Q: The target is the head decoration protein from Enterobacteriaceae: MSFFENYGQTFSGRRGYVRDTVVAYVSDGVKQDELVKLSAAIPADLPVGSVVDTTGTLITTAADADYVVVEFAKAGSTAIVVANPYHTILKKSGLITNGVDVNSVVEQLQALHHSFADFATVALRTT

The starting antibody Fv is: VH: QVQLQQSGPRLVRPSQTLSLTCAISGDSISKRRNEWSWIRQSPSRGLEWLGRTYYQSEWDNDYAVSVKSRITVNPDTSRNQFTLQLNSVTPEDTALYYCARLGGDKKDNQYSYWGQGTLVTVSS VL: QSALTQPASVSGSPGQSITISCTGTSSNIGFNDLVTWYQQHPDKAPKVLLYYVSRRASGVSSRFSGSKSGNTASLTISGLQAEDQADYHCSSRDFFGRWVFGGGTKLTVL

Predicted complex (target, then binder):
Amino acid sequence: MSFFENYGQTFSGRRGYVRDTVVAYVSDGVKQDELVKLSAAIPADLPVGSVVDTTGTLITTAADADYVVVEFAKAGSTAIVVANPYHTILKKSGLITNGVDVNSVVEQLQALHHSFADFATVALRTT
Amino acid sequence: QVQLQQSGPRLVRPSQTLSLTCAISGDSISKRRNEWSWIRQSPSRGLEWLGRTYYQSEWDNDYAVSVKSRITVNPDTSRNQFTLQLNSVTPEDTALYYCARLGGDKKDNQYSYWGQGTLVTVSS
Amino acid sequence: QSALTQPASVSGSPGQSITISCTGTSSNIGFNDLVTWYQQHPDKAPKVLLYYVSRRASGVSSRFSGSKSGNTASLTISGLQAEDQADYHCSSRDFFGRWVFGGGTKLTVL
Repeated sequence: MSFFENYGQTFSGRRGYVRDTVVAYVSDGVKQDELVKLSAAIPADLPVGSVVDTTGTLITTAADADYVVVEFAKAGSTAIVVANPYHTILKKSGLITNGVDVNSVVEQLQALHHSFADFATVALRTT
Repeated sequence: QVQLQQSGPRLVRPSQTLSLTCAISGDSISKRRNEWSWIRQSPSRGLEWLGRTYYQSEWDNDYAVSVKSRITVNPDTSRNQFTLQLNSVTPEDTALYYCARLGGDKKDNQYSYWGQGTLVTVSS
Repeated sequence: QSALTQPASVSGSPGQSITISCTGTSSNIGFNDLVTWYQQHPDKAPKVLLYYVSRRASGVSSRFSGSKSGNTASLTISGLQAEDQADYHCSSRDFFGRWVFGGGTKLTVL
């Protein structure tokens, strides 16, 4: 068994390529993704969870947050695959915000109809 | 500032199609992620979300289960407006109908904008 | 029937605090934080007070606060004033991406 096959099948080894890094739930498997065609090639690789503006560029302010990438996109690509906010529920912990405050990014994404899992309310067991 | 102005008939006969228009000023219907929705209100059912149209890389729609077989929400980008069509109406469709833009970006901290409402009566 | 349950009416005196509940299920309020509260005065369209459970819309007084626990969201109005007399609606987006509303609560200020 090759190193790649074992390592590539684990969550930690494929974090930037695994949709479940940022996607907690989908309500419609056909509508879960949006393919966005861009007018210019993206300047950098976009791992799963990358928060980008309408041009496919990593944000530098929360107000520019628009898309959340759900499929790894290689630099030079002219299209990206992003979450459909009406049919996905995202993980806050999976967002890549390029150093922008994550809570401000989440607030902007929520205003754009993105939904986030309420995992923070899970009670811890005390046994 | 965003304003939504509704128009359309106030009386519709049973079995006909209810058609309403919502004209948008101060915003573009094609602005991505804006949800353009129709909501109605009646004493017996309160507020009821009917459906939306929205633009991302293409136009798409989602509809409430209760009306899914009879509803269409259409954008009209050339006139910056969107419409509701509800087919085969019955007296139970009598309600106050609102159009709304739900949500927005961080700069638009009103969160939603609603039209003035149109009371539609379905009767013979 | 409304997907979310609110009391039909509540009342309070000026200066008091009141709380309006909105109970749903694990498929809506219990599943995500897309909870919106609307105020509606007679003959007016609803206006957003709070969105995303507890975030106040622009111009909304800090007397209005929101919280959520399990399948129940709550709107609290402190320092009740006469102009708070209105109908209050909660909404949530279910896991199919559809908005659902409560039946509404009439607040009377005595």

A: All structures and binding effects here come from computation, not from measurement.

Q: With each chain numbered sequentially, and H: and L: marking the antibody's heavy and light chains, what does H:Leu102→Gln/L:Phe95→Ser do?

A: Predicted affinity is about the same, so the start remains the reference. H:Gln102 keeps the hydrogen bond to target His113, which uses the antibody's backbone. L:Ser95 still lies against target Tyr25, though the backbone bond to Ser27 goes.

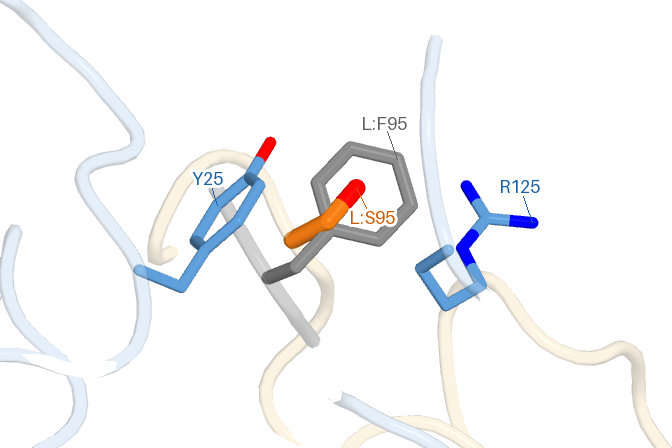
L:Phe95→Ser, with the old side chain gray, the new one orange, and target Tyr25 and Arg125 blue. Here and below, any dashes link polar atoms that lie close in one sampled model; the text goes by what most predictions agree on, which may be fewer bonds.

Q: What about H:Arg33→His/L:Phe31→Ser?

A: This variant ranks better and becomes the reference. H:His33 gives up arginine's salt bridges to target Glu34 and Asp66, but hydrogen-bonds to Asp66 and meets Leu112. L:Ser31 loses the ring's packing against target Tyr25 and Ile89, while neighboring L:Asn32 settles against Ile89 and Ser115. Smaller residues may let the loops fit better, but neither mutation is tested alone.

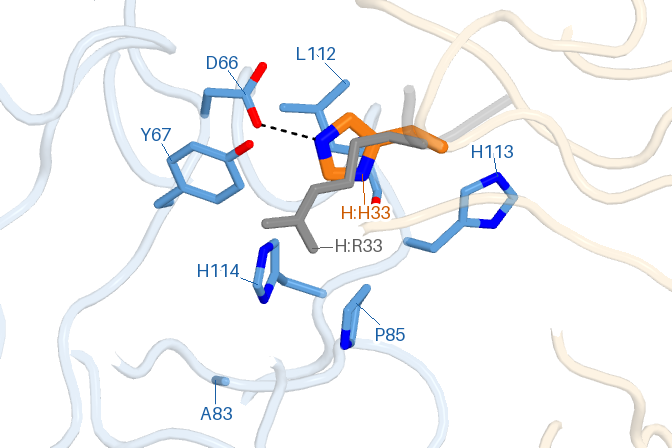
H:Arg33→His among target Asp66, Tyr67, Pro85, Leu112 and His113.

Q: How does H:Tyr54→Phe/H:Leu102→Val fare?

A: The modelled interaction gets weaker. H:Phe54 still rests on target Tyr86 but lacks the hydroxyl that bonded to Asn84, while H:Val102 keeps the backbone bond to target His113. The missing hydroxyl is a plausible cause, though valine may contribute.

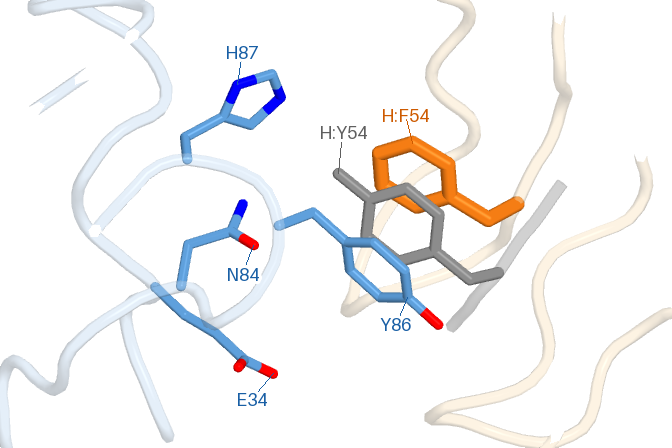
H:Tyr54→Phe beside target Glu34, Asn84, Tyr86 and His87.

Q: And H:Arg52→Gly/H:Leu102→Met?

A: Predicted affinity falls sharply. H:Arg52 lies against target Tyr86, and glycine has no side chain to replace that contact. H:Met102 preserves the backbone bond to target His113, so suspicion falls mainly on losing the arginine.

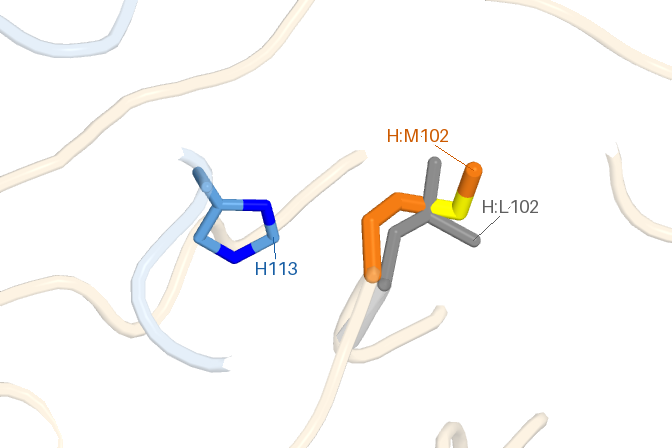
H:Leu102→Met next to target His113.

Q: What does H:Arg52→Met do alone?

A: It ranks far worse, even though methionine still packs against target Tyr86. Elsewhere, hydrogen bonds from H:Tyr54 to target Asn84 and H:Leu102 to target His113 disappear. Bulk alone seems insufficient: arginine's flat, charged tip may suit the aromatic ring or organize the surrounding loops.

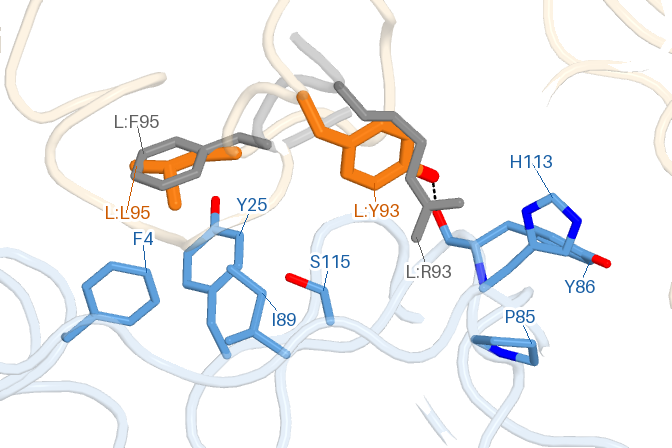
L:Arg93→Tyr/L:Phe95→Leu near target Tyr25, Pro85, Tyr86 and His113.

Q: Stepping back to the variant that precedes H:Arg52→Met in the series, what does H:Glu35→Val/L:Asp33→Asn/L:Arg93→Tyr/L:Phe95→Leu do?

A: It is predicted to destabilize the complex. L:Asn33 loses aspartate's hydrogen bonds to target Gln110 and the Phe116 backbone. L:Tyr93 bonds to the target backbone at Tyr86 instead of Pro85 and His113. H:Val35 keeps target Tyr86 and adds His113, while L:Leu95 keeps Tyr25 but releases Ser27. The lost polar contacts may explain the result, though no single mutation can be blamed. Neither this variant nor H:Arg52→Met is carried forward.

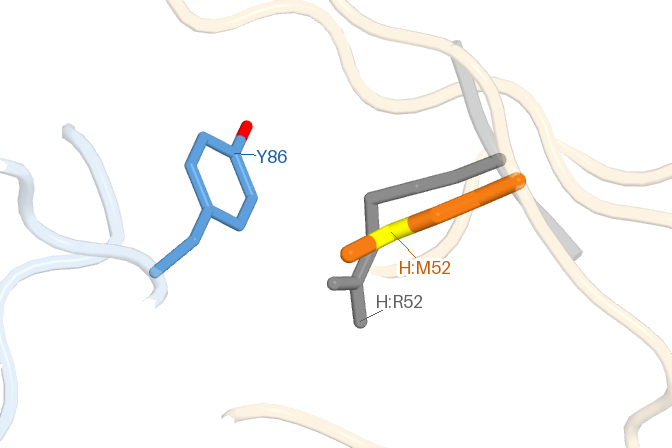
H:Arg52→Met beside target Tyr86.

Q: What happens with L:Gly97→Ser?

A: Predicted affinity rises, making this the reference. Glycine only grazes target Ser27 and Tyr86, whereas serine hydrogen-bonds to the Tyr86 backbone. That bond probably helps, although contacts also change elsewhere: H:Arg32 moves its salt bridge from target Asp66 to Glu34, and H:Ser57 gains contact with Glu34.

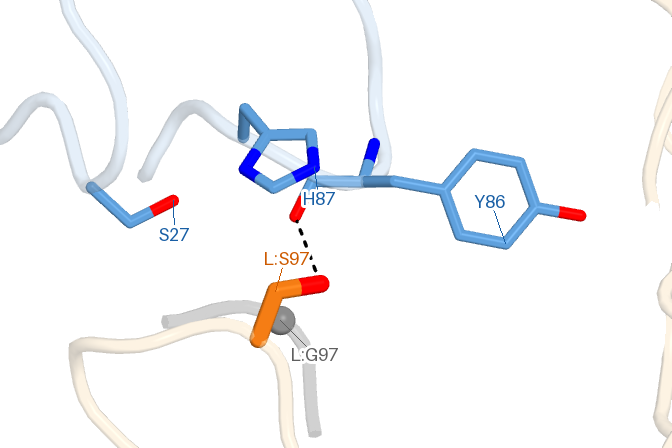
L:Gly97→Ser with target Ser27, Tyr86 and His87.

Q: How about H:His33→Arg/H:Ser57→Phe?

A: This is expected to be a weaker binder. H:Arg33 regains a salt bridge to target Asp66. H:Phe57 exchanges serine's hydrogen bonds to target Glu34 and the Leu35 backbone for packing against Val36 and Tyr67. Backbone bonds from H:Leu102 and H:Gly104 also vanish, suggesting that the larger residues disturb the overall fit.

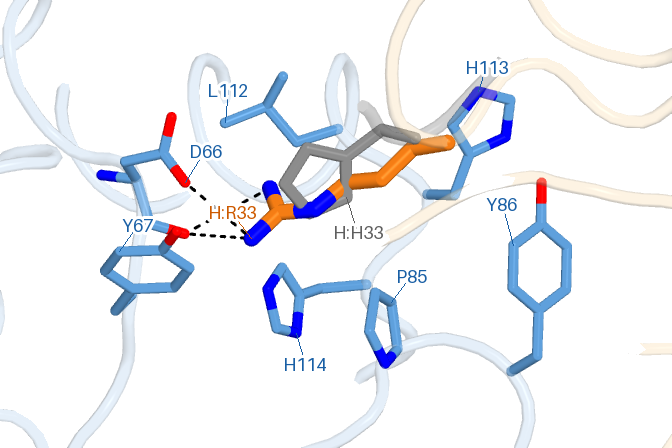
H:His33→Arg among target Asp66, Pro85, Tyr86, Leu112 and His113.

Q: What comes of H:Lys106→Asn/L:Phe95→Leu?

A: It ranks about level, and the reference stays. H:Lys106 forms a salt bridge with target Asp66 and bonds to the Ala63 and Ala65 backbone, while asparagine merely brushes Ala111. L:Leu95 keeps target Tyr25 but loses Ile89. H:Arg32 and H:His33 now engage Asp66, which may compensate.

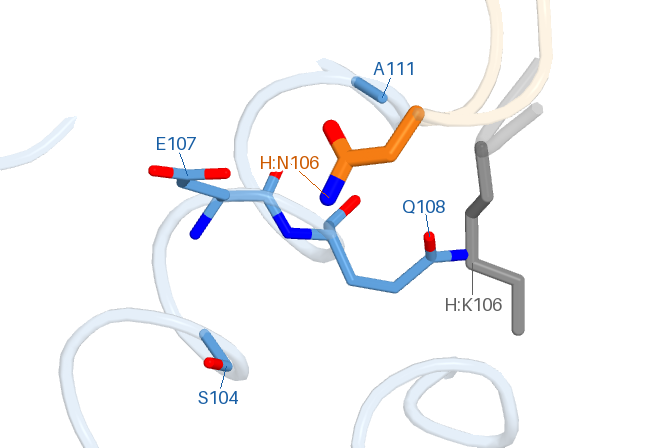
H:Lys106→Asn near target Glu107, Gln108 and Ala111, with the old binder overlaid on the new pose.

Q: And H:Arg52→Ala/L:Asn32→Pro?

A: The modelled interaction gets much weaker. H:Ala52 no longer reaches target Tyr86, and L:Pro32 loses the packing against Ile89 and Ser115. The antibody shifts on the target, and H:Asn61 and H:Asp62 let go of Lys31. This fits the other H:Arg52 replacements, though proline may add its own penalty.

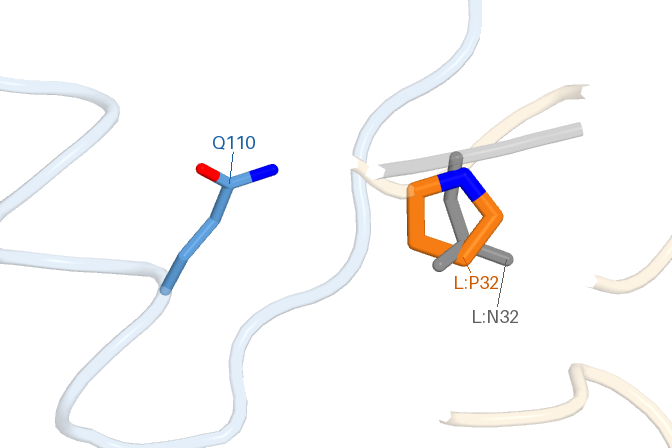
L:Asn32→Pro near target Gln110, with the old binder overlaid on the new pose.

Q: What is the effect of H:Gly103→Asn?

A: Predicted affinity falls. Asparagine packs against target His113, which glycine hardly reaches, but adjacent H:Gly104 loses its backbone bond to target Ala111. Glycine may permit a loop shape that matters more than the added contact.

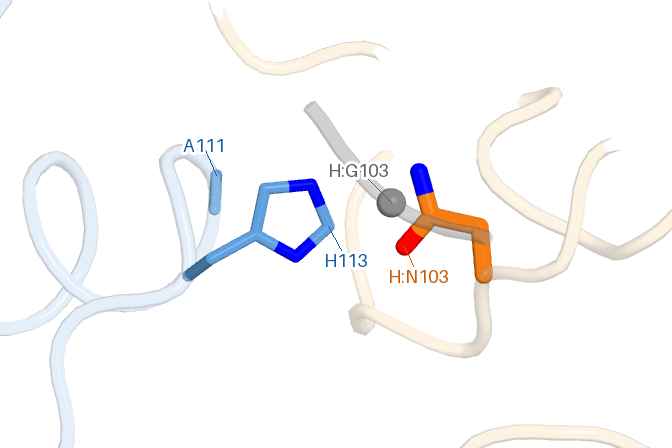
H:Gly103→Asn beside target Ala111 and His113.

Q: How does H:Ser57→Thr/H:Asp60→Asn/L:Phe95→Arg/L:Phe96→Gly compare?

A: It is predicted to stabilize the complex and becomes the reference. H:Thr57 keeps its backbone bond to target Glu34 and adds packing against Val36, but loses serine's other hydrogen bonds. H:Asn60 gives up the salt bridge to target Lys31. L:Arg95 retains Tyr25 but not Ile89, and L:Gly96, like the phenylalanine, only skims the target. H:Tyr54 and H:Gln56 gain bonds to target Asn84. These mixed changes do not single out a cause.

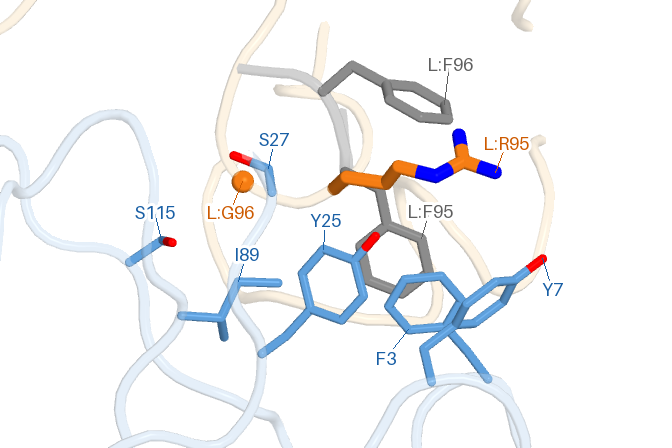
L:Phe95→Arg/L:Phe96→Gly near target Tyr25, Ser27, Ile89 and Ser115.

Q: What about H:Glu35→Val/H:Arg52→Asn/H:Lys106→Trp/L:Arg55→Asn?

A: This variant ranks far worse. H:Val35 stays against target Tyr86, but H:Asn52 loses it. H:Trp106 rests on target Ala111 without lysine's polar bonds, and L:Asn55 loses the salt bridge to Glu107 and hydrogen bond to Gln110. Replacing H:Arg52 could explain much of the drop, leaving the other mutations' costs uncertain.

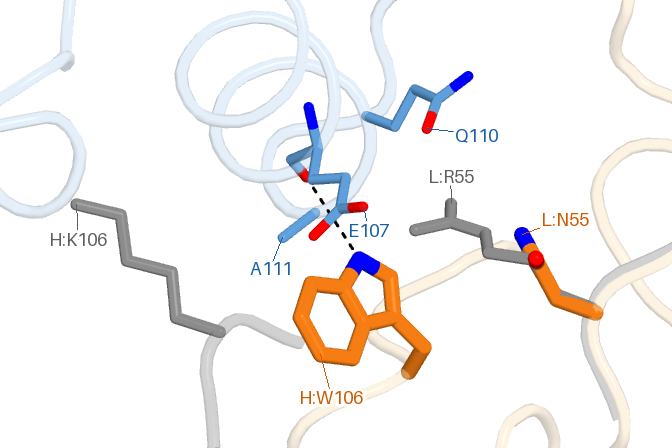
H:Lys106→Trp/L:Arg55→Asn near target Glu107, Gln110 and Ala111, with the old binder overlaid on the new pose.

Q: And L:Asp33→Asn/L:Arg95→Phe?

A: A weaker binder is expected. L:Phe95 regains target Ile89, but L:Asn33 loses aspartate's bonds to Gln110 and the Phe116 backbone. Both variants containing L:Asn33 lose these bonds and rank worse, suggesting that the carboxylate matters, although neither isolates it.

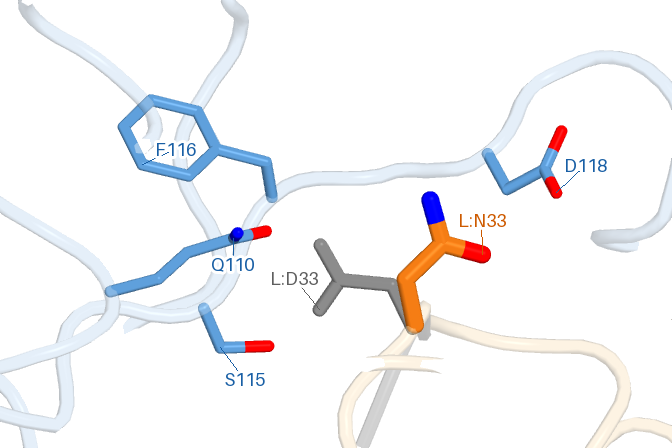
L:Asp33→Asn with target Gln110, Ser115, Phe116 and Asp118.

Q: Which design is best overall?

A: The reference carrying H:Arg33→His/H:Ser57→Thr/H:Asp60→Asn/L:Phe31→Ser/L:Phe95→Arg/L:Phe96→Gly/L:Gly97→Ser. It ranks far better than the start, and its interface is predicted with confidence.

Its sequence is: VH: QVQLQQSGPRLVRPSQTLSLTCAISGDSISKRHNEWSWIRQSPSRGLEWLGRTYYQTEWNNDYAVSVKSRITVNPDTSRNQFTLQLNSVTPEDTALYYCARLGGDKKDNQYSYWGQGTLVTVSS VL: QSALTQPASVSGSPGQSITISCTGTSSNIGSNDLVTWYQQHPDKAPKVLLYYVSRRASGVSSRFSGSKSGNTASLTISGLQAEDQADYHCSSRDRGSRWVFGGGTKLTVL

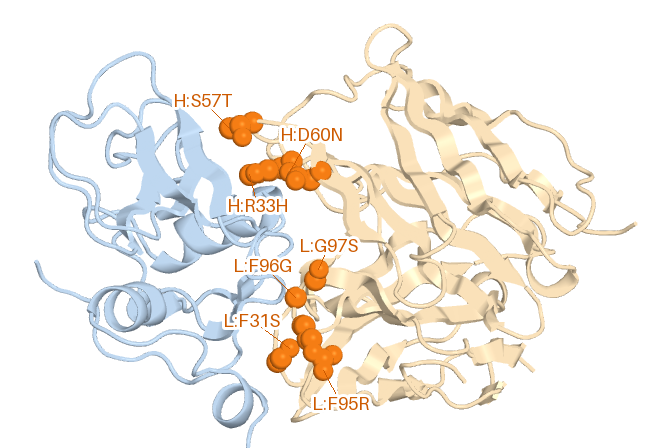
The final complex, with the target pale blue, the binder pale orange, and side chains differing from the start as orange spheres.

Q: What does this target want from a binder?

A: The predictions favor surrounding target Tyr86. The clearest evidence supports arginine at H:52 against that residue and serine at L:97 bonding to its backbone. With less certainty, they favor polar partners nearby: H:Tyr54 for target Asn84, L:Arg93 for the Pro85 and His113 backbone, and L:Asp33 for Gln110 and Phe116.

They also lean toward modest size, with histidine at H:33, serine or threonine at H:57, serine at L:31 and glycine at H:103. L:95 accepts varied side chains, and H:Lys106 appears replaceable despite its extensive contacts. Above all, the predictions argue against replacing H:Arg52, and then against removing those polar partners or adding bulk at the expense of backbone hydrogen bonds.